Scientist: The surface this binder covers is a largely hydrophobic stretch of strands, with a few adjoining loops, on an outer membrane beta-barrel protein from Adhaeribacter soli.

The target sequence is: MKKVFSLLLLMAVISARATAQDYANPDYVKSDYRNNLQPASTFYLGFGGGINHYLGLIGPSVEFQLAEKITVFGGAGLGSWGSKLSFGARYYANYPGKWAFGLGYSVSSGLDHIEFDMPEGYVQNHSSTVKVPFKLKSASTVNLSALRFWTLGKARKNRFNVELGYAVSVAEDRYVIKDSNYELMPAGRYFMNVLQPGGVTLGLGFSFGMN

The starting 94-residue minibinder is: DDDERRREAIQAIFERYRDDNSDYFEVFVEALRVYFDSPSSSHSFAEYFDVVMDYFVRAVGLDVDDDDDDDLALLLLSAFKAFFRVLFSVLERA

Backbone model:
């Protein structure tokens, strides 16, 4: 509860400061300088990660400029549901490098075989920790995101960003218990639901302009 | 002292590229080379990442666009550093 409130306050403060900075800049100067600028680079290599992030816990990314304010991106990473591949597009509202909004698609590979040590109360008729074999099926999400960038250096070729978004499950995400002698209690099912892709996303990233 | 020499070598690379509106990717790669070539290069990747991110945090404080809130950028970049430092430490122990 308090962490969500603090995050909302932080985002509100960032938004208010961005708005105030826009008002402090004369329209003439802003129009002349920023309306005609292209991105500092047309190609970025990066890395990042986070909670339910399209790069998983950690992974590399690429981003290519397609138009003045539109890019496409892709990435791969490791997360709780195997490896993750993602791609999408971003629209940059305040070019260069401040706010962007993204729409993407991610596929988490799943795992053919993984065993979790399930503690007491997670598996029916077991009073101690037991290894339960799972198959984690492939899962896909549609990702909506808002990103805030800070550009680094006078050439503005490098960026740091934060990201907040939501991942919408495209199909029912599923796992299979590979041994029919095991059945999950509600606590065990909740644990598996937390691991599967979907929900609020939080991320951090760093990227290098290559050209 | 090997640690001090390594720090000075990395600082010299950073200083060289900073005045050039440097390509931080090349700084990253060169610092990686210096780090692994030193007698202390057996240090974990988490320690390498920590050293490199310290230089990027300094760069944000020196080179952030004058229209940006550099206090907030520094806070969030420090959070980025902390997150990945912990992540790498956990991965190395596993």
């Amino acid at each position: 509860m308090k962490k969500v409130f603090s995050l909302l306050l932080l985002m509100a403060v960032i938004s208010a400061r961005a708005t105030a900075q826009d008002y402090a800049n004369p329209d003439y100067v802003k129009s002349d300088y920023r309306n005609n600028l292209q991105p500092a680079s047309t190609f970025y290599l990066g890395f990042g990660g986070g909670i339910n992030h399209y790069l998983g816990l950690i992974g590399p990314s690429v981003e290519f400029q397609l138009a003045e304010k539109i890019t496409v991106f892709g990435g791969a990473g490791l997360g709780s549901w195997g490896s993750k591949l993602s791609f999408g597009a971003r629209y940059y509202a305040n070019y260069p490098g401040k706010w962007a909004f993204g729409l993407g698609y991610s596929v988490s590979s799943g795992l053919d075989h993984i065993e979790f040590d399930m503690p007491e109360g997670y598996v029916q008729n077991h009073s101690s920790t037991v290894k339960v074999p799972f198959k984690l099926k492939s899962a896909s999400t549609v990702n909506l995101s808002a990103l805030r960038f800070w550009t680094l250096g006078k050439a503005r070729k490098n960026r740091f960003n934060v990201e907040l978004g939501y991942a919408v499950s495209v199909a029912e995400d599923r796992y299979v218990i590979k041994d029919s002698n095991y059945e999950l209690m509600p606590a065990g099912r909740y644990f598996m639901n937390v691991l599967q892709p979907g929900g609020v996303t939080l991320g951090l990233g760093f990227s290098f302009g290559m050209n | 002292d090997d640690d001090e020499r390594r720090r000075e070598a990395i600082q010299a690379i950073f200083e060289r590229y900073r005045d050039d509106n440097s390509d931080y990717f090349e700084v990253f790669v060169e610092a990686l080379r210096v780090y692994f070539d030193s007698p202390s290069s057996s240090h974990s990747f988490a320690e390498y990442f920590d050293v490199v991110m310290d230089y990027f945090v300094r760069a944000v404080g020196l080179d952030v666009d004058d229209d940006d809130d550099d206090d907030l950028a520094l806070l969030l970049l420090s959070a980025f550093k902390a997150f990945f430092r912990v992540l790498f430490s956990v991965l190395e122990r596993a």

How do they meet?

Colleague: All structures and outcomes here are computed predictions, not measurements. Binder helix 4 lies across the strands, from target Trp150 and Phe160 to Ile58, while helices 2 and 3 reach target Phe206 and Phe208. Each variant is made from the working design, the best so far, and its mutations carry forward only if it improves on that design.

Scientist: What is the verdict on Phe80 to Met, in helix 4?

Colleague: Strongly detrimental, by prediction. The ring rests against target Phe47, Phe160, Leu204 and Gly205. The variant cannot be placed reliably, so I can only infer that a flexible chain fills this broad patch poorly.

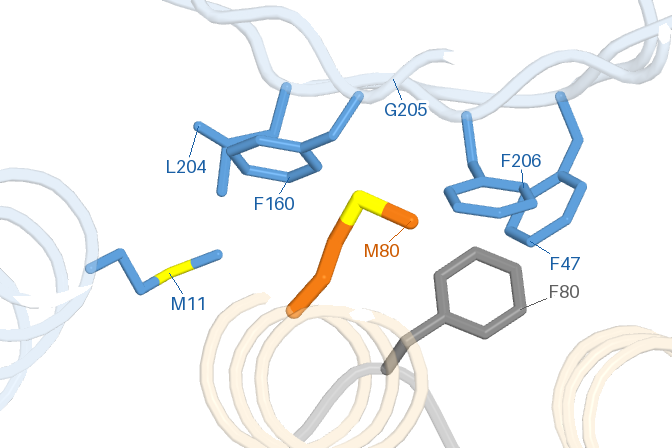
Phe80 to Met, with the old side chain gray, the new one orange, and target residues including Phe47, Phe160 and Leu204 blue. Dashes in these pictures mark polar contacts in a single prediction; the discussion ignores those that don't recur across predictions.

Scientist: Does Tyr24 to Val with Leu77 to Trp make a stronger or weaker candidate?

Colleague: Weaker, the prediction suggests. Tyr24 in helix 2 touches target Asn158 and Phe208, and Leu77 in helix 4 touches target Phe160 and Phe206. Either shrinking the first or enlarging the second might spoil the fit, but there is no dependable pose to consult.

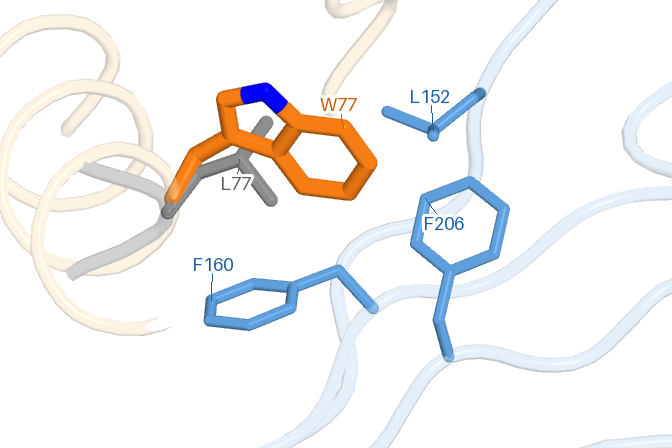
Leu77 to Trp, laid onto the earlier pose beside target Leu152, Phe160 and Phe206.

Scientist: Would Phe25 to Leu with Phe83 to Tyr bind less well?

Colleague: No, it is predicted to bind better, and both mutations are kept. Leu25 in helix 2 retains target Phe208 and Met210 and adds Val13. In helix 4, Phe83 lies on target Gly50, whereas tyrosine lies on Gly49 and hydrogen-bonds to the target's Leu57 backbone. Glycines leave room for a ring, and the hydroxyl may anchor it, though either mutation could supply the gain.

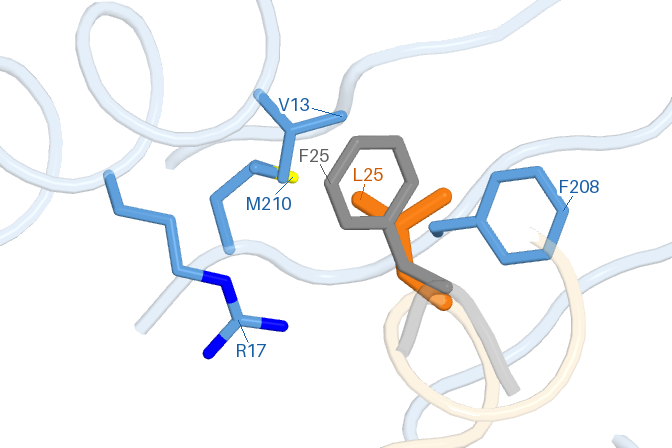
Phe25 to Leu, overlaid in the new pose near target Val13, Phe208 and Met210.

Scientist: Does Ala73 to Leu bind more tightly or more loosely?

Colleague: Much more tightly in the model, so it joins the working design. From helix 4, alanine reaches only target Trp150, while leucine spans Trp150 and Phe160, probably filling space between the rings. Binder Tyr24 and Asp69 also gain backbone hydrogen bonds to target Asn158 and Trp150, respectively.

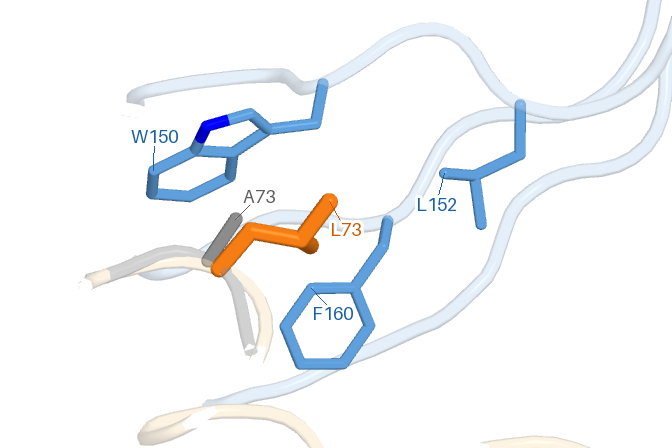
Ala73 to Leu beside target Trp150, Leu152 and Phe160.

Scientist: Is Tyr24 to Pro an improvement or a regression?

Colleague: A large predicted regression. Tyrosine sits against target Leu152, Gly153 and Asn158. Proline loses the hydrogen bond and only grazes target Asn158 and Phe208, and the binder shifts. Its constrained backbone and missing aromatic ring may both matter.

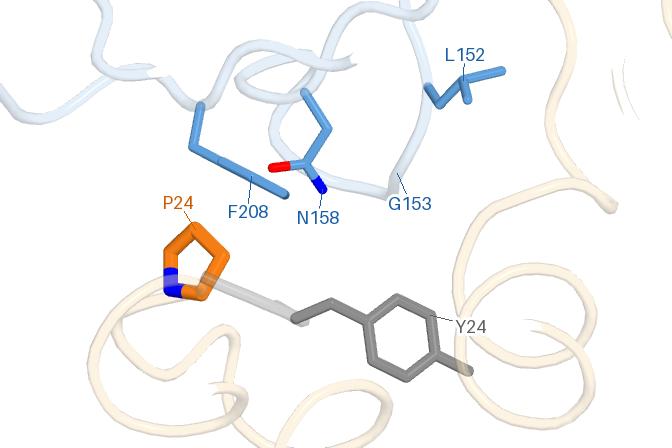
Tyr24 to Pro near target Leu152, Gly153, Asn158 and Phe208.

Scientist: Rate Phe36 to Ile with Leu87 to Val: helps, hurts or neutral?

Colleague: It helps predicted binding, and both carry forward. Position 36 in helix 2 lets go of target Lys2 and Ser6, while position 87 in helix 4 keeps target Ile58 but loses Leu57. Those losses don't explain a gain. It may come indirectly, as binder Asp69 forms a salt bridge with target Lys98 and binder Leu91 reaches target Ile58.

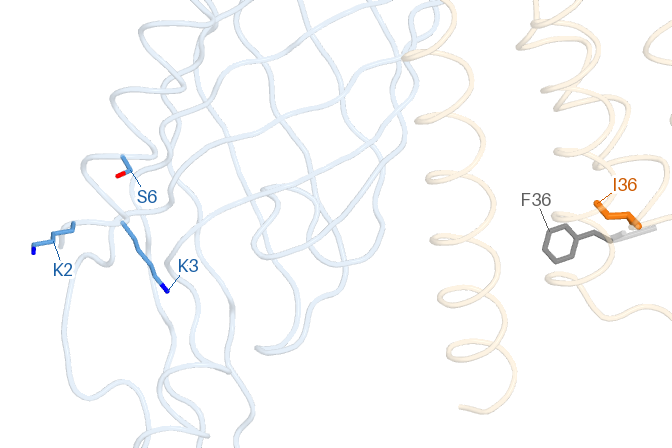
Phe36 to Ile near target Lys2, Lys3 and Ser6.

Scientist: What is the verdict on Tyr24 to Leu with Leu25 to Ile?

Colleague: Detrimental, as modelled. Leu24 touches target Asn158 but gives up Leu152, Gly153 and the hydrogen bond. Ile25 keeps target Phe208 and Met210 and adds Val13, so I suspect the missing tyrosine, without proof.

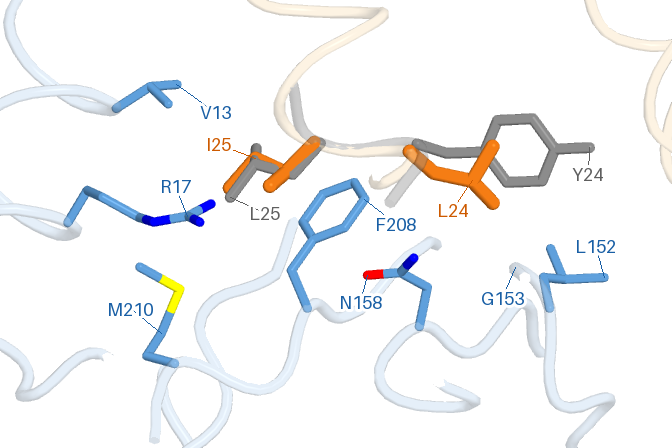
Tyr24 to Leu and Leu25 to Ile, overlaid near target Leu152, Asn158, Phe208 and Met210.

Scientist: Is Phe45 to Leu with Phe56 to Ile, both in helix 3, a stronger or weaker candidate?

Colleague: Weaker, by prediction. Position 45 has no lasting target contact either way, and position 56 still meets target Phe206. Binder Asp69 loses its bridge to target Lys98, but packing is gained elsewhere, so the contacts give no clear cause.

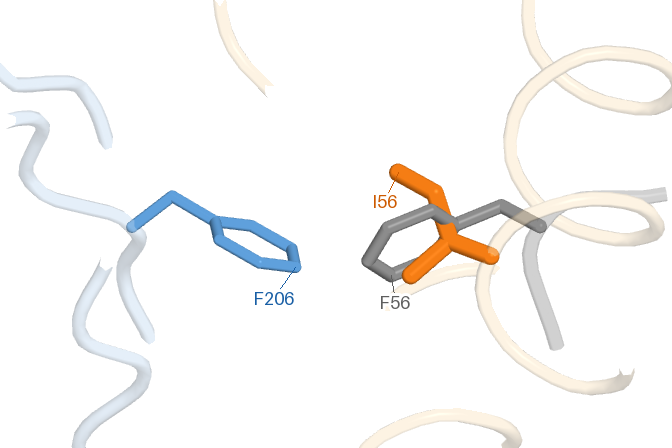
Phe56 to Ile, overlaid beside target Phe206.

Scientist: Would Tyr24 to Pro with Ser40 to Asp bind less well?

Colleague: Yes, far less well in the model. Loop position 40 makes no steady contact before or after. Proline touches target Asn158 but loses Leu152, Gly153 and the hydrogen bond. Its poor result alone makes it the likely cause.

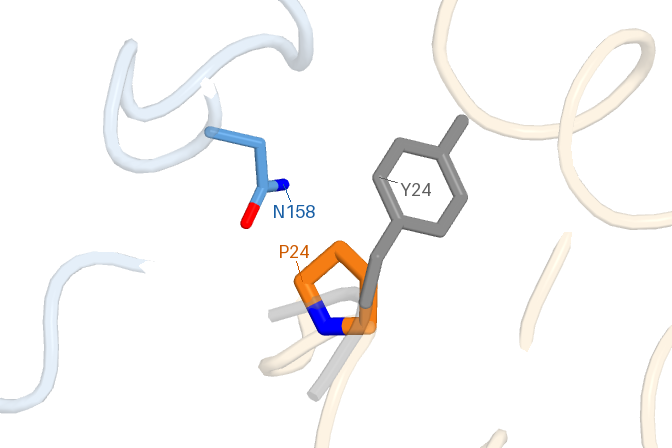
Tyr24 to Pro, overlaid beside target Asn158.

Scientist: Does Leu72 to Met with Leu77 to Pro bind more tightly or more loosely?

Colleague: Far more loosely, the prediction says. Met72 preserves the contact with target Trp150, while Pro77 keeps target Phe160 but loses Phe206. Proline interrupts helical hydrogen bonding, so it may distort helix 4, though the two effects aren't separated.

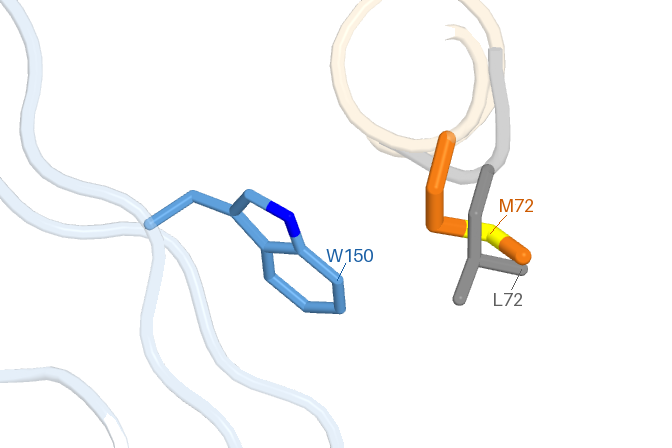
Leu72 to Met beside target Trp150.

Scientist: Is Tyr24 to Pro alone an improvement or a regression on the current working design?

Colleague: Again a large computed regression. Proline touches only target Asn158, without the hydrogen bond or tyrosine's packing on Leu152 and Gly153. Binder Asp69 also loses its links to target Lys98 and Trp150, suggesting the disturbance spreads.

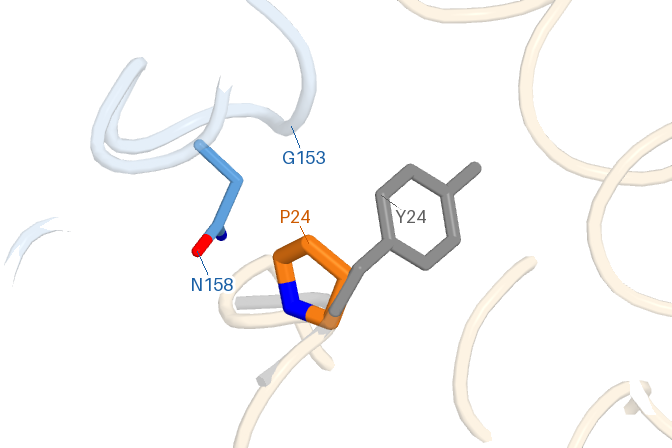
Tyr24 to Pro, overlaid near target Gly153 and Asn158.

Scientist: Does Leu76 to Glu help, hurt or change nothing?

Colleague: It hurts predicted binding badly. From helix 4, leucine covers target Trp150, Phe160, Val162 and Leu204, and glutamate keeps only the first two. Burying a charge among these nonpolar side chains is probably costly.

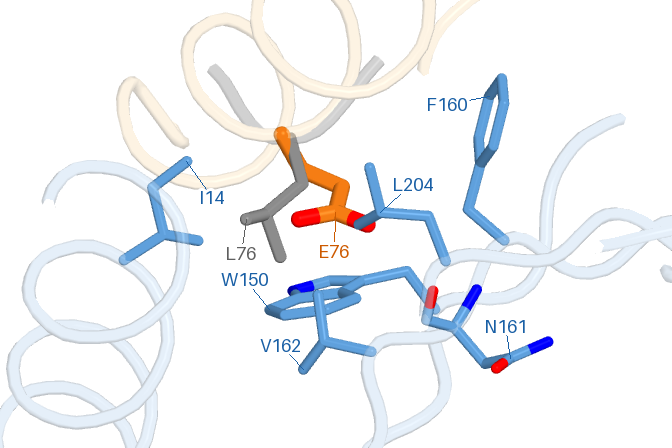
Leu76 to Glu, overlaid among target Trp150, Phe160, Val162 and Leu204.

Scientist: What is the verdict on Ser22 to Leu with Tyr24 to Phe?

Colleague: Detrimental, as computed. Loop position 22 loses target Lys154. Phe24 meets target Phe208 in place of Leu152 and Gly153, and the backbone hydrogen bond disappears. A ring alone may not suffice, although Leu22 could be responsible.

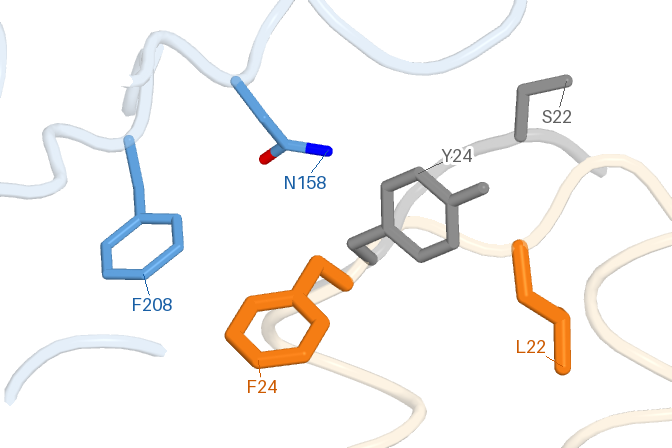
Ser22 to Leu and Tyr24 to Phe, overlaid near target Asn158 and Phe208.

Scientist: Is Ser40 to Asp with Val52 to Phe a stronger or weaker candidate?

Colleague: Neither; it is predicted to be about equivalent, so the working design stands. Asp40 merely brushes target Lys3, and position 52 in helix 3 has no stable target contact in either form. Both seem peripheral.

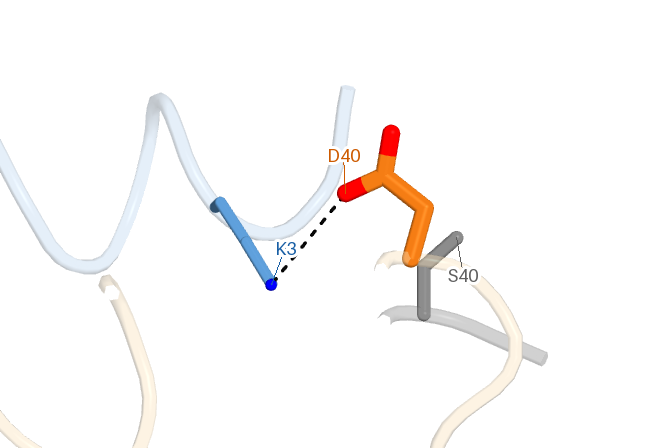
Ser40 to Asp, overlaid near target Lys3.

Scientist: Would Phe28 to Leu with Val60 to Trp bind less well?

Colleague: Yes, less well, by prediction. Leu28 in helix 2 still meets target Phe208, perhaps less snugly than a ring does. In helix 3, Trp60 loses even valine's faint contact with target Leu152, so its bulk adds no steady packing.

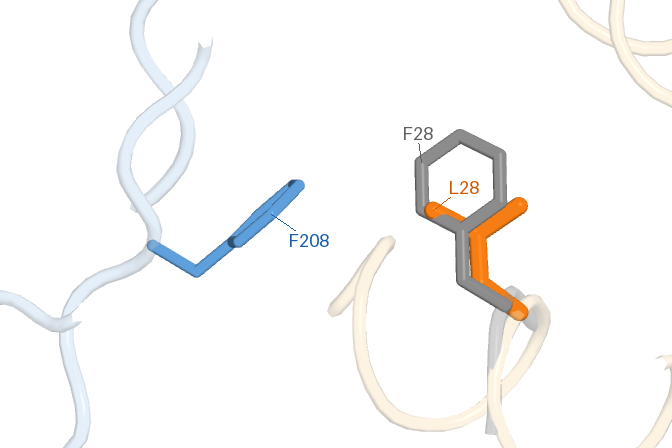
Phe28 to Leu, overlaid beside target Phe208.

Scientist: Does Leu77 to Met bind more tightly or more loosely?

Colleague: Much more loosely, as modelled. Methionine keeps target Phe160 but trades Phe206 for Leu152, and binder Asp69 loses its links to target Lys98 and Trp150. Both side chains are hydrophobic, so leucine's branched shape appears to matter.

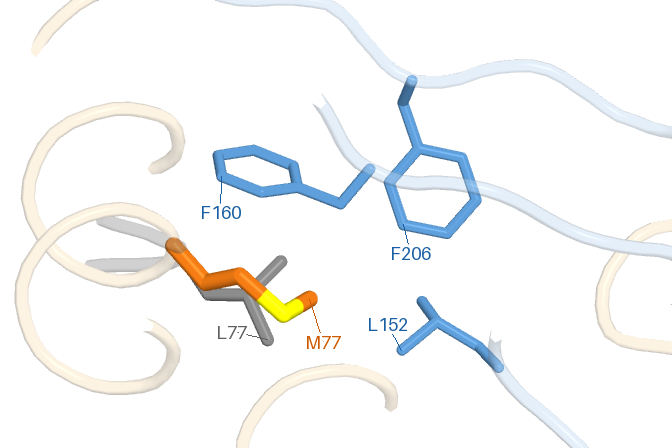
Leu77 to Met, overlaid among target Leu152, Phe160 and Phe206.

Scientist: Is Phe28 to Met with Phe56 to His an improvement or a regression?

Colleague: A large predicted regression. The two positions lose target Phe208 and Phe206, respectively, and the binder moves. Methionine lacks a ring and histidine is more polar, so either may suit this aromatic patch poorly.

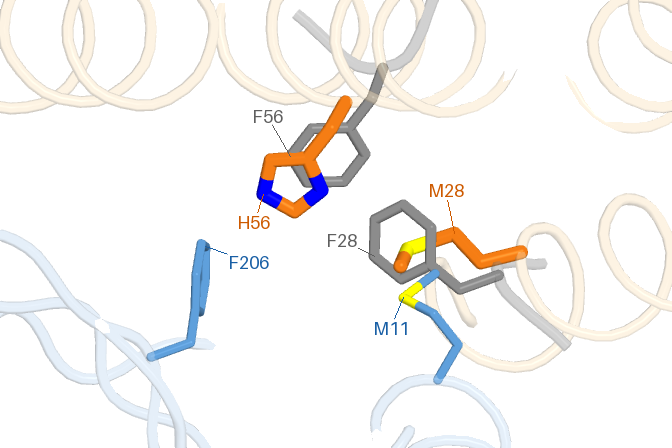
Phe28 to Met and Phe56 to His, overlaid near target Met11 and Phe206.

Scientist: Rate Phe80 to Leu: helps, hurts or neutral?

Colleague: It hurts greatly in the prediction. Leucine holds target Phe160 and Leu204 but misses Phe47, Gly205 and Phe206. As with methionine here, hydrophobicity apparently cannot replace the ring's breadth.

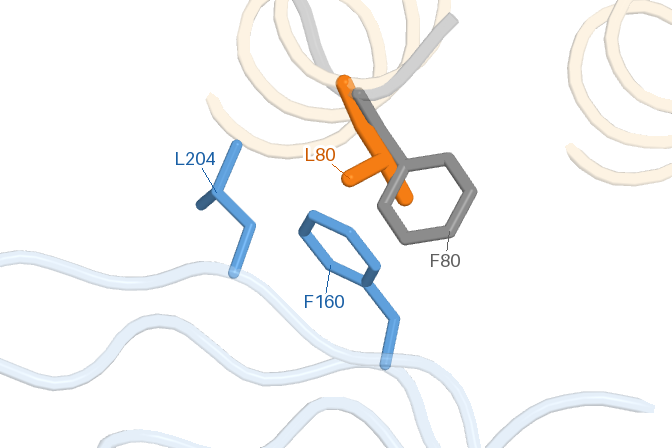
Phe80 to Leu, overlaid beside target Phe160 and Leu204.

Scientist: Which design comes out best overall?

Colleague: The one combining Phe25 to Leu, Phe36 to Ile, Ala73 to Leu, Phe83 to Tyr and Leu87 to Val. It is predicted to bind far better than the start, with a confidently modelled interface.

Its sequence is: DDDERRREAIQAIFERYRDDNSDYLEVFVEALRVYIDSPSSSHSFAEYFDVVMDYFVRAVGLDVDDDDDDDLLLLLLSAFKAYFRVVFSVLERA

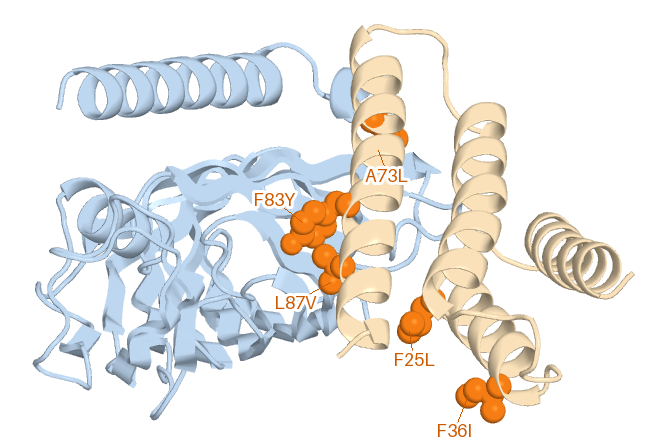
The final complex, with the target pale blue, the binder pale orange and the mutated side chains as orange spheres.

Scientist: What does this target want from a binder?

Colleague: The predictions favor a closely fitted hydrophobic face on helix 4. Leucines at 73, 76 and 77 gather around target Phe160, and binder Phe80 spreads from there to target Phe47 and Phe206. Toward one end, binder Asp69 pairs with target Lys98 and Arg148. Toward the other, binder Tyr83 lies over target glycines and hydrogen-bonds to the backbone, and nonpolar side chains cover target Ile58, though these features aren't tested singly.

Alongside that helix, they favor binder Tyr24 against target Leu152 and Gly153 and, on evidence from paired mutations, binder Phe28 and Phe56 against target Phe208 and Phe206. They disfavor proline at 24 or 77, a negative charge at 76, and even mild-looking swaps such as methionine at 77 or leucine or methionine at 80.